The nanobody covered a patch of a Pseudomonadota nucleotidyltransferase built from helical faces and the loops beside them. Small and aromatic hydrophobic side chains lay along the helices, with glutamates to one side and, to the other, a short stretch of strand running into a polar loop.

The target sequence: MPAKSAPARNSHLRLRIAQVAAQLMAEHGIRDYGLAKRKAARQLGVTDSHVLPGNEEIDEALRDYHAIYRPDEHAQTLRAQREQALAVLEAFGQFSPLLTGAVLAGTASDHANIEIELYADASKEFEQFLVNQGVSFKVADRNGRHGYLIYSDPADVLVTVLPLSSLHAHSRGRADGVKRMNAEQLTQFLQGQS

The starting nanobody: EVQLQESGGGLVQAGGSLRLSCAASGRIPFIRSMGWFRQAPGKEREFVAEITRVLGTTYYADSVKGRFTISRDNAKNTVYLQMNSLKPEDTAVYYCAAISLLPDTPEYWGQGTQVTVSS

All structures and binding effects described here were computed, and none was measured. Residues are numbered sequentially along each chain, without an antibody numbering scheme.

In the starting model, F30 of CDR1 rested against target A91, F92, F129 and Q133, while binder R32 hydrogen-bonded to the backbone of target D153. From CDR2, V54 met target L86 and E90, L55 lay across target E83, L86 and L190, and T57 hydrogen-bonded to target E83. In CDR3, L101 covered target A87 and V88 and bonded through its backbone to target S152. Binder L102 touched target V135 and I150, binder P103 sat against target Y151 and S152, and binder D104 bonded to target S136. Each variant was compared with the parent, meaning the best design up to that point.

L55D+T57I+L102V was predicted to be harmful, and the model could not place it reliably. Aspartate would bring a negative charge next to target E83 and offer little to target L86 and L190. Isoleucine could not reproduce the hydroxyl bond of binder T57, and valine shortened the reach toward target V135 and I150. Any of these could have been responsible.

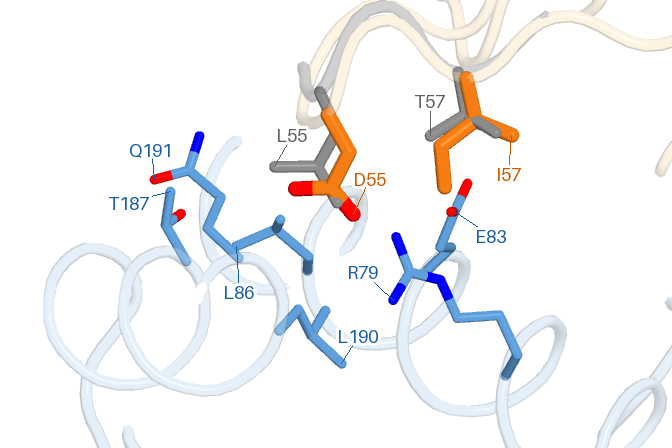
L55D+T57I laid onto the parent's pose, with old side chains gray, new ones orange, and target R79, E83, L86, T187, L190 and Q191 blue. In every panel, a dashed line is a polar contact in that particular model; the text follows the consensus of the predictions, so the two can differ.

R32K+L55E+L101I was inferior by the score, again without a dependable pose. Glutamate raised the same concern about like charges near target E83. However, lysine also removed the guanidinium available to the backbone of target D153, and isoleucine changed the shape presented to target A87 and V88, so the cause remained open.

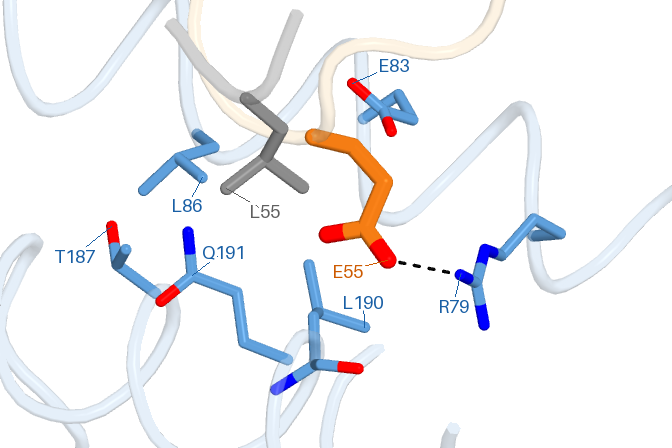
L55E with target R79, E83, L86, T187, L190 and Q191.

R53K was predicted to be neutral and was not retained. Neither arginine nor lysine at this CDR2 position made lasting contact with the target, so a swap that preserved the charge probably had little to disturb.

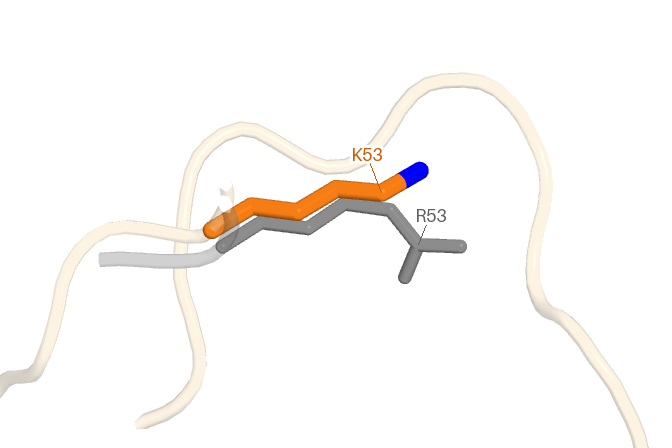
R53K, with no target residue near enough to be drawn.

For P103S, the prediction was deleterious. The proline ring had leaned on target Y151 and S152, and the serine variant had no well-defined placement. Proline supplies nonpolar surface and restrains the backbone, and CDR3 in this parent may have depended on either property.

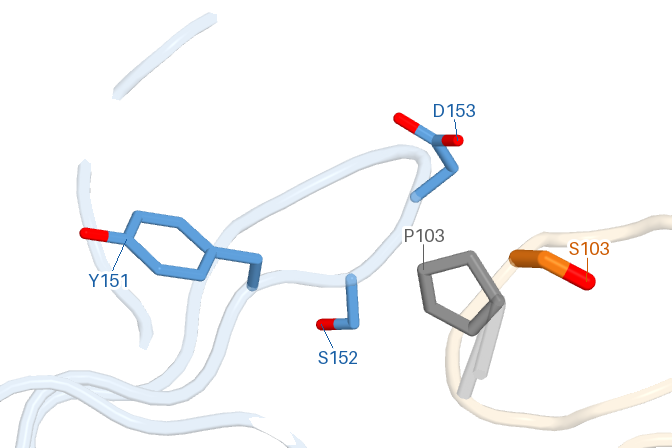
P103S beside target Y151, S152 and D153.

I28T+F30L+P103S was also predicted to be harmful, with its orientation left uncertain. Binder I28 had no stable contact to lose, whereas F30L took an aromatic ring away from target A91, F92, F129 and Q133. Since P103S was already unfavorable alone in this parent, the result said little about the CDR1 substitutions.

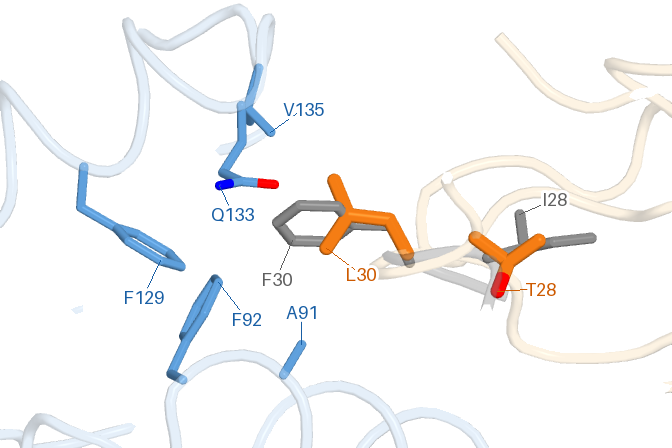
I28T+F30L with target A91, F92, F129, Q133 and V135.

F30N came out inferior by the score. No trustworthy complex emerged, but a short polar amide seemed a poor match for the largely hydrophobic surface that phenylalanine had covered, particularly target F92 and F129.

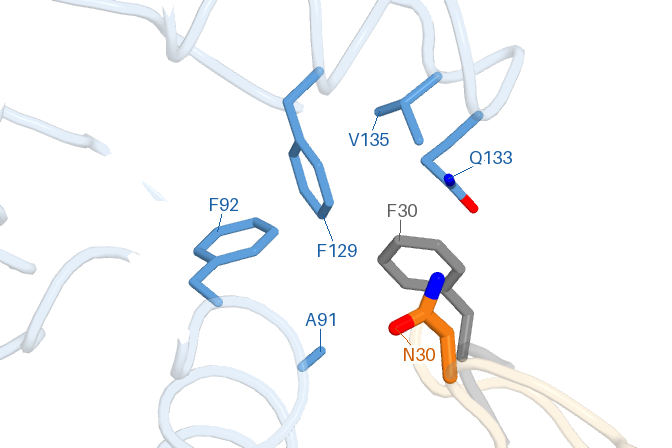
F30N superimposed on the parent's pose, with target A91, F92, F129, Q133 and V135.

L55K was predicted to be deleterious and could not be positioned with confidence. A positive charge might look attractive beside target E83, but the leucine had also rested on target L86 and L190. The likely lesson was that nonpolar fit mattered more here than charge complementarity.

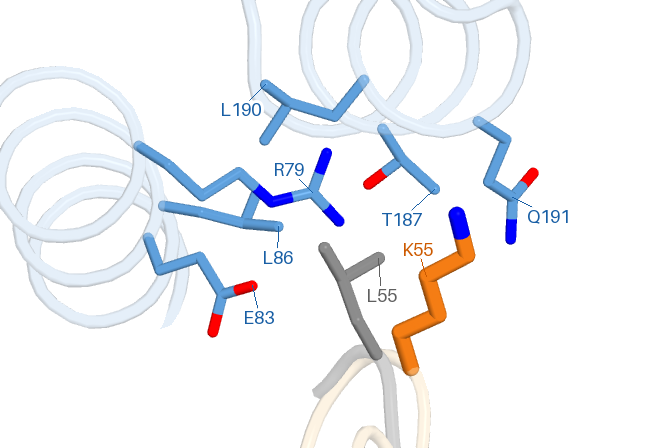
L55K laid onto the parent's pose near target R79, E83, L86, T187, L190 and Q191.

With F30T, the predicted effect was harmful, and the pose was unresolved. Threonine keeps a methyl group but is short and branches close to the backbone. It probably could not span the surface from target A91 to F129 and Q133 as the phenyl ring had.

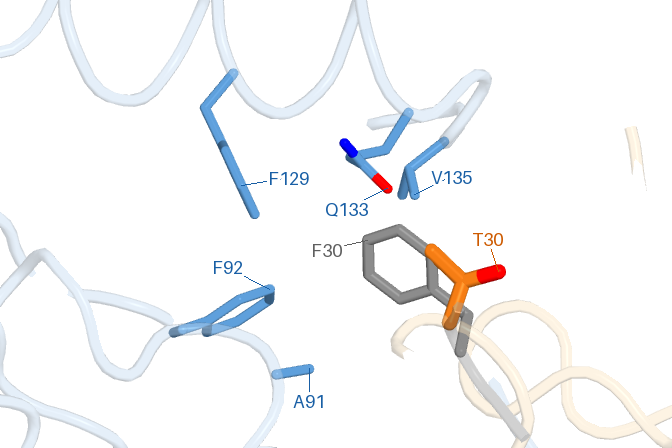
F30T among target A91, F92, F129, Q133 and V135.

P103I was inferior to the parent by the score and gave no reliable geometry. Isoleucine had ample hydrocarbon to offer target Y151 and S152, which suggested that hydrophobicity alone could not replace proline's compact shape or its hold on the loop.

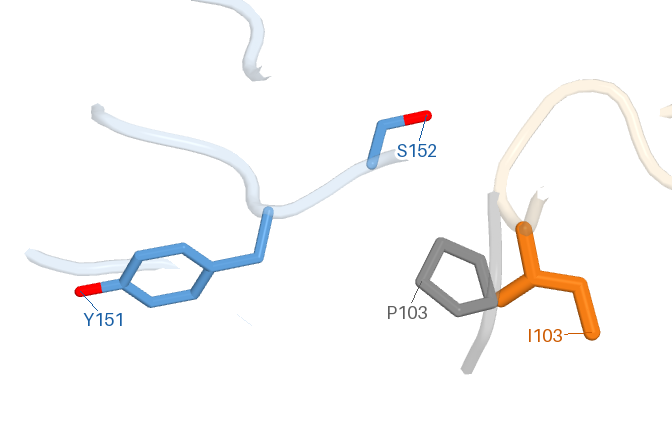
P103I overlaid on the parent's pose beside target Y151 and S152.

P103D was predicted to be deleterious as well. Besides removing the ring from target Y151 and S152, it would introduce a carboxylate near target D153. Repulsion was plausible, although there was no credible pose in which to check it.

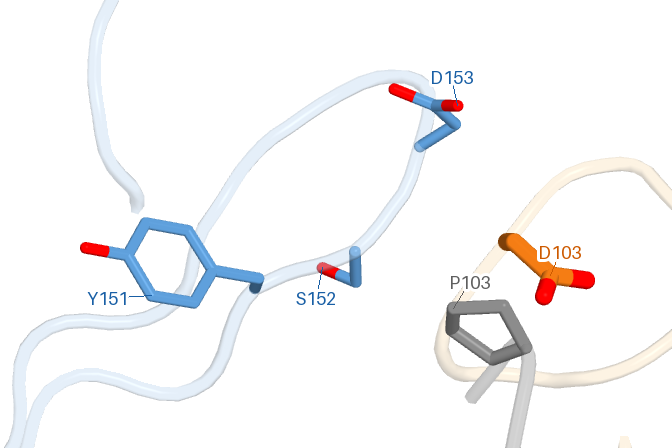
P103D with target Y151, S152 and D153.

L55F was predicted to be harmful, and its placement was uncertain. Phenylalanine preserved the nonpolar character facing target E83, L86 and L190, but it is larger and flatter than leucine. This site therefore appeared to select for shape as well as hydrophobicity.

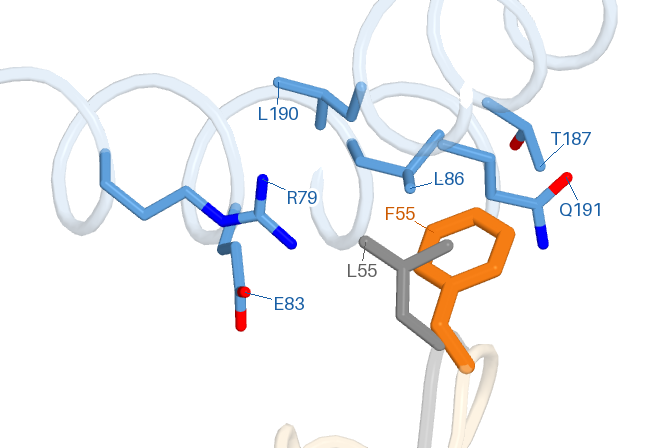
L55F superimposed on the parent's pose, with target R79, E83, L86, T187, L190 and Q191.

D104R was predicted to be beneficial, and this variant became the parent. Aspartate had hydrogen-bonded to the side chain and backbone of target S136. Arginine instead lay against target D153 and bonded through its own backbone to target S152. The nanobody shifted, bringing binder L102 onto target F92 and loosening binder P103 from target Y151 and S152. A positive side chain plausibly suited the acidic neighbor, though the gain could equally have come from the wider rearrangement.

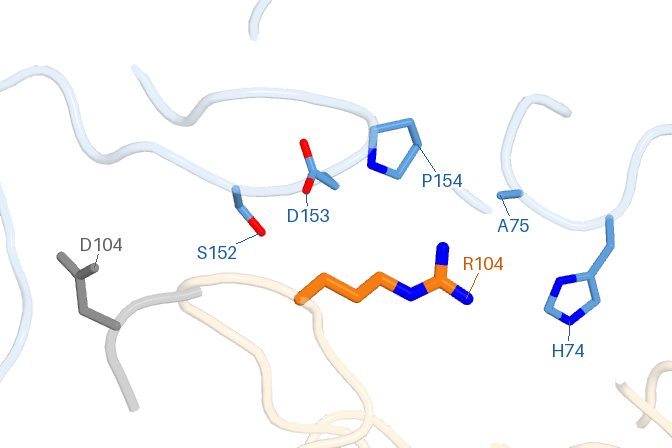
D104R with target H74, A75, S152, D153 and P154, the old binder laid onto the new pose.

V54S was superior by the score and was carried forward with D104R. In the shifted parent, valine touched target L86 and A87. Serine stayed against target L86 and added a hydrogen bond to target E90. A small hydroxyl side chain seemed well suited to this boundary between a leucine and a carboxylate.

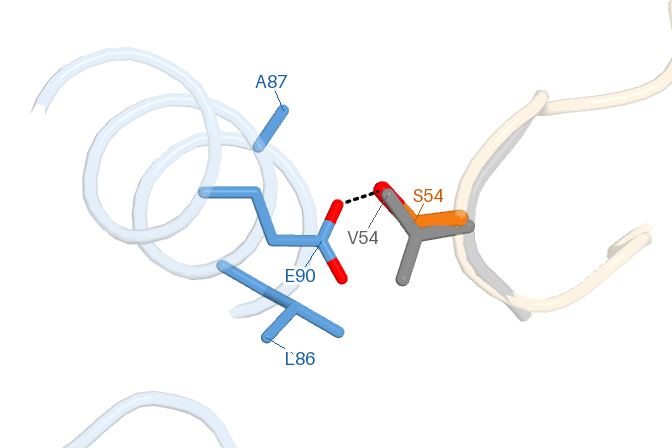
V54S beside target L86, A87 and E90.

R32K+L101F+P103S was predicted to be strongly deleterious. By now binder R32 only grazed target A80, E83 and Q84, and lysine made similarly faint contact around target A87, D153 and P154. Binder F101 extended the leucine's coverage of target A87 and V88 to A91 and F92, but the backbone bond to target S152 disappeared, and binder S103 merely brushed target D153. As the pose moved, binder L102 left target F92 and I150, and binder R104 lost its backbone bond to target S152. These losses apparently outweighed the added aromatic contact, though no single substitution could be blamed.

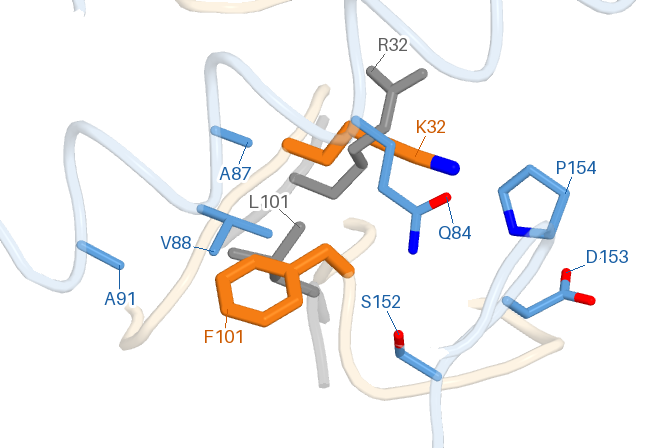
R32K+L101F with target Q84, A87, V88, A91, S152, D153 and P154.

F30H+L55Q+L101V was far inferior by the score, with no convincing arrangement on the target. Histidine offered a more polar ring to target A91, F129, Q133 and V135. Glutamine put an amide where leucine had met target L86 and L190, and valine trimmed the side chain over target A87 and V88. Nonpolar contact was probably weakened across all three CDRs.

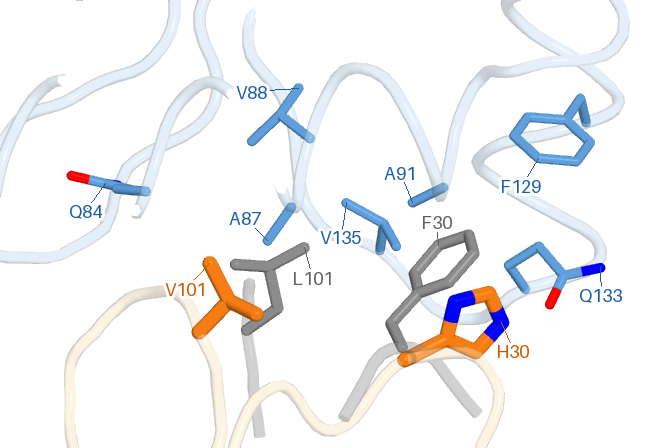
F30H+L101V laid onto the parent's pose, with target Q84, A87, V88, A91, F129, Q133 and V135.

For F30L+R32K+L101F, the prediction was severely harmful, and no pose could be trusted. The variant removed the ring facing target A91, F129, Q133 and V135 while adding one over target A87 and V88. It shared R32K+L101F with an earlier large loss, but contacts could not establish whether that pair or F30L was the cause.

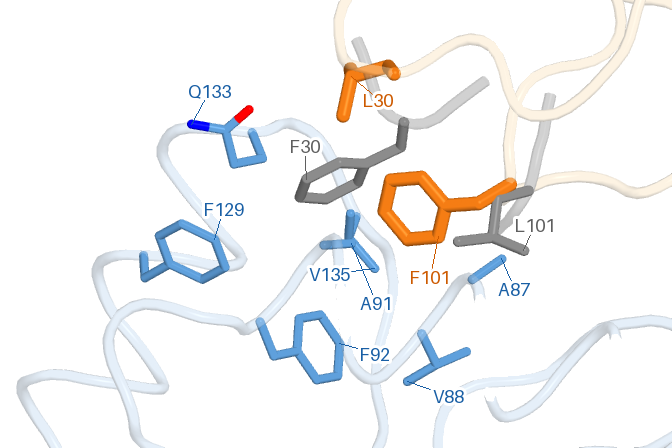
F30L+L101F overlaid on the parent's pose near target A87, V88, A91, F92, F129, Q133 and V135.

P29I+L101F+P103S was predicted to be helpful, and all three substitutions passed into the parent. Binder I29, like the proline before it, only skimmed the target. Binder F101 covered target A87, V88 and now A91, kept the backbone bond to target S152, and added a main-chain bond with target D153. Where binder P103 had made only glancing contact, S103 lay against target Y151, paired with its backbone, and hydrogen-bonded to target D153 and the backbone of S152.

The pose shifted again, so that binder R27 engaged target Q133 and binder L55 reached target T187. Some packing was given up: binder F30 against target F129, T57 against target E83, and L102 against target F92. Serine may have been acceptable now because proline's packing had already faded after D104R. That could not be the whole explanation, since L101F+P103S had fared very badly in the same parent when accompanied by R32K. Keeping R32, introducing I29, or both evidently mattered, and the gain belonged to the combination.

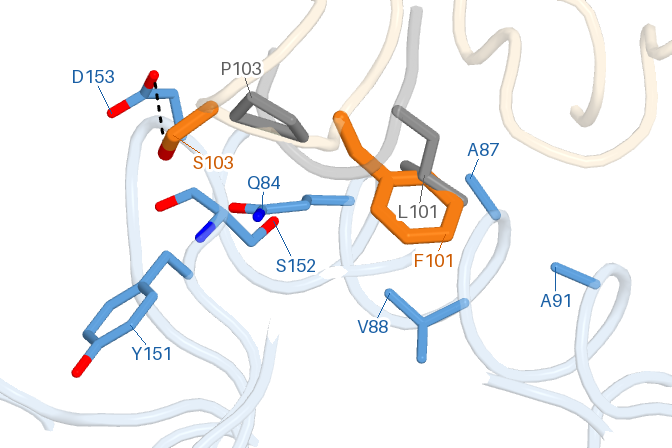
L101F+P103S with target Q84, A87, V88, A91, Y151, S152 and D153.

F30L on its own was predicted to be highly deleterious. Leucine still touched target Q133 and V135 but no longer reached target A91, against which binder I29 now settled. Binder F101 gained contact with target F92 and a backbone bond to target Q84, while losing target A87 and its backbone bonds to target S152 and D153. The ring at binder position 30 thus seemed to help seat CDR3 as well as fill its own site.

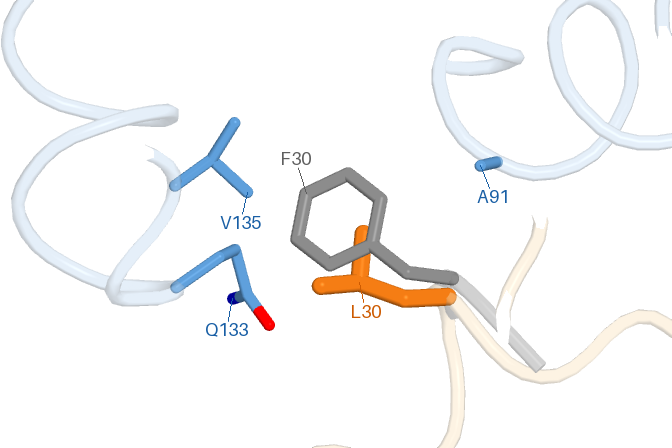
F30L with target A91, Q133 and V135, the old binder laid onto the new pose.

The best design overall was P29I+V54S+L101F+P103S+D104R. It was far superior to the start by the score, although its interface was predicted with only moderate confidence. In that model, binder T52 joined T57 in hydrogen-bonding to target E83, and binder R104 bonded to target S136, so the arginine's earlier contact with target D153 was not a fixed feature.

Its sequence: EVQLQESGGGLVQAGGSLRLSCAASGRIIFIRSMGWFRQAPGKEREFVAEITRSLGTTYYADSVKGRFTISRDNAKNTVYLQMNSLKPEDTAVYYCAAISFLSRTPEYWGQGTQVTVSS

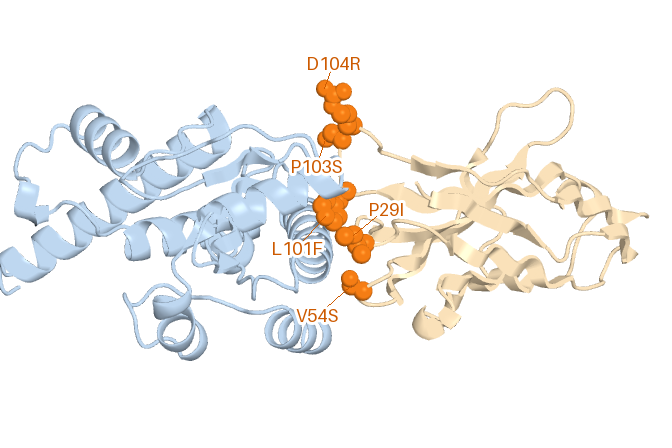
The whole final complex, with the target pale blue, the binder pale orange and side chains that differ from the start as orange spheres.

Taken together, the predictions favored a binder with well-fitted hydrophobic anchors: phenylalanine at position 30 against target A91, Q133 and V135, leucine at 55 against target L86 and L190, and a large nonpolar residue at 101 over target A87 and V88. Binder L102 stayed on target V135, though it was never varied alone. Around these anchors, the favored design offered small hydroxyl side chains to the acidic residues, with binder S54 facing target E90, T52 and T57 facing target E83, and S103 facing target D153. The CDR3 backbone bonded along target Y151 to D153, and arginine was preferred to aspartate at binder position 104.

The predictions argued against smaller or polar replacements for binder F30, charged or aromatic replacements for L55, and isolated changes to P103 while its ring still rested on the target. R32K appeared only in unfavorable combinations, making arginine the safer choice. F101 and S103 were favored only together with I29, in a binder that retained R32 and already carried S54 and R104.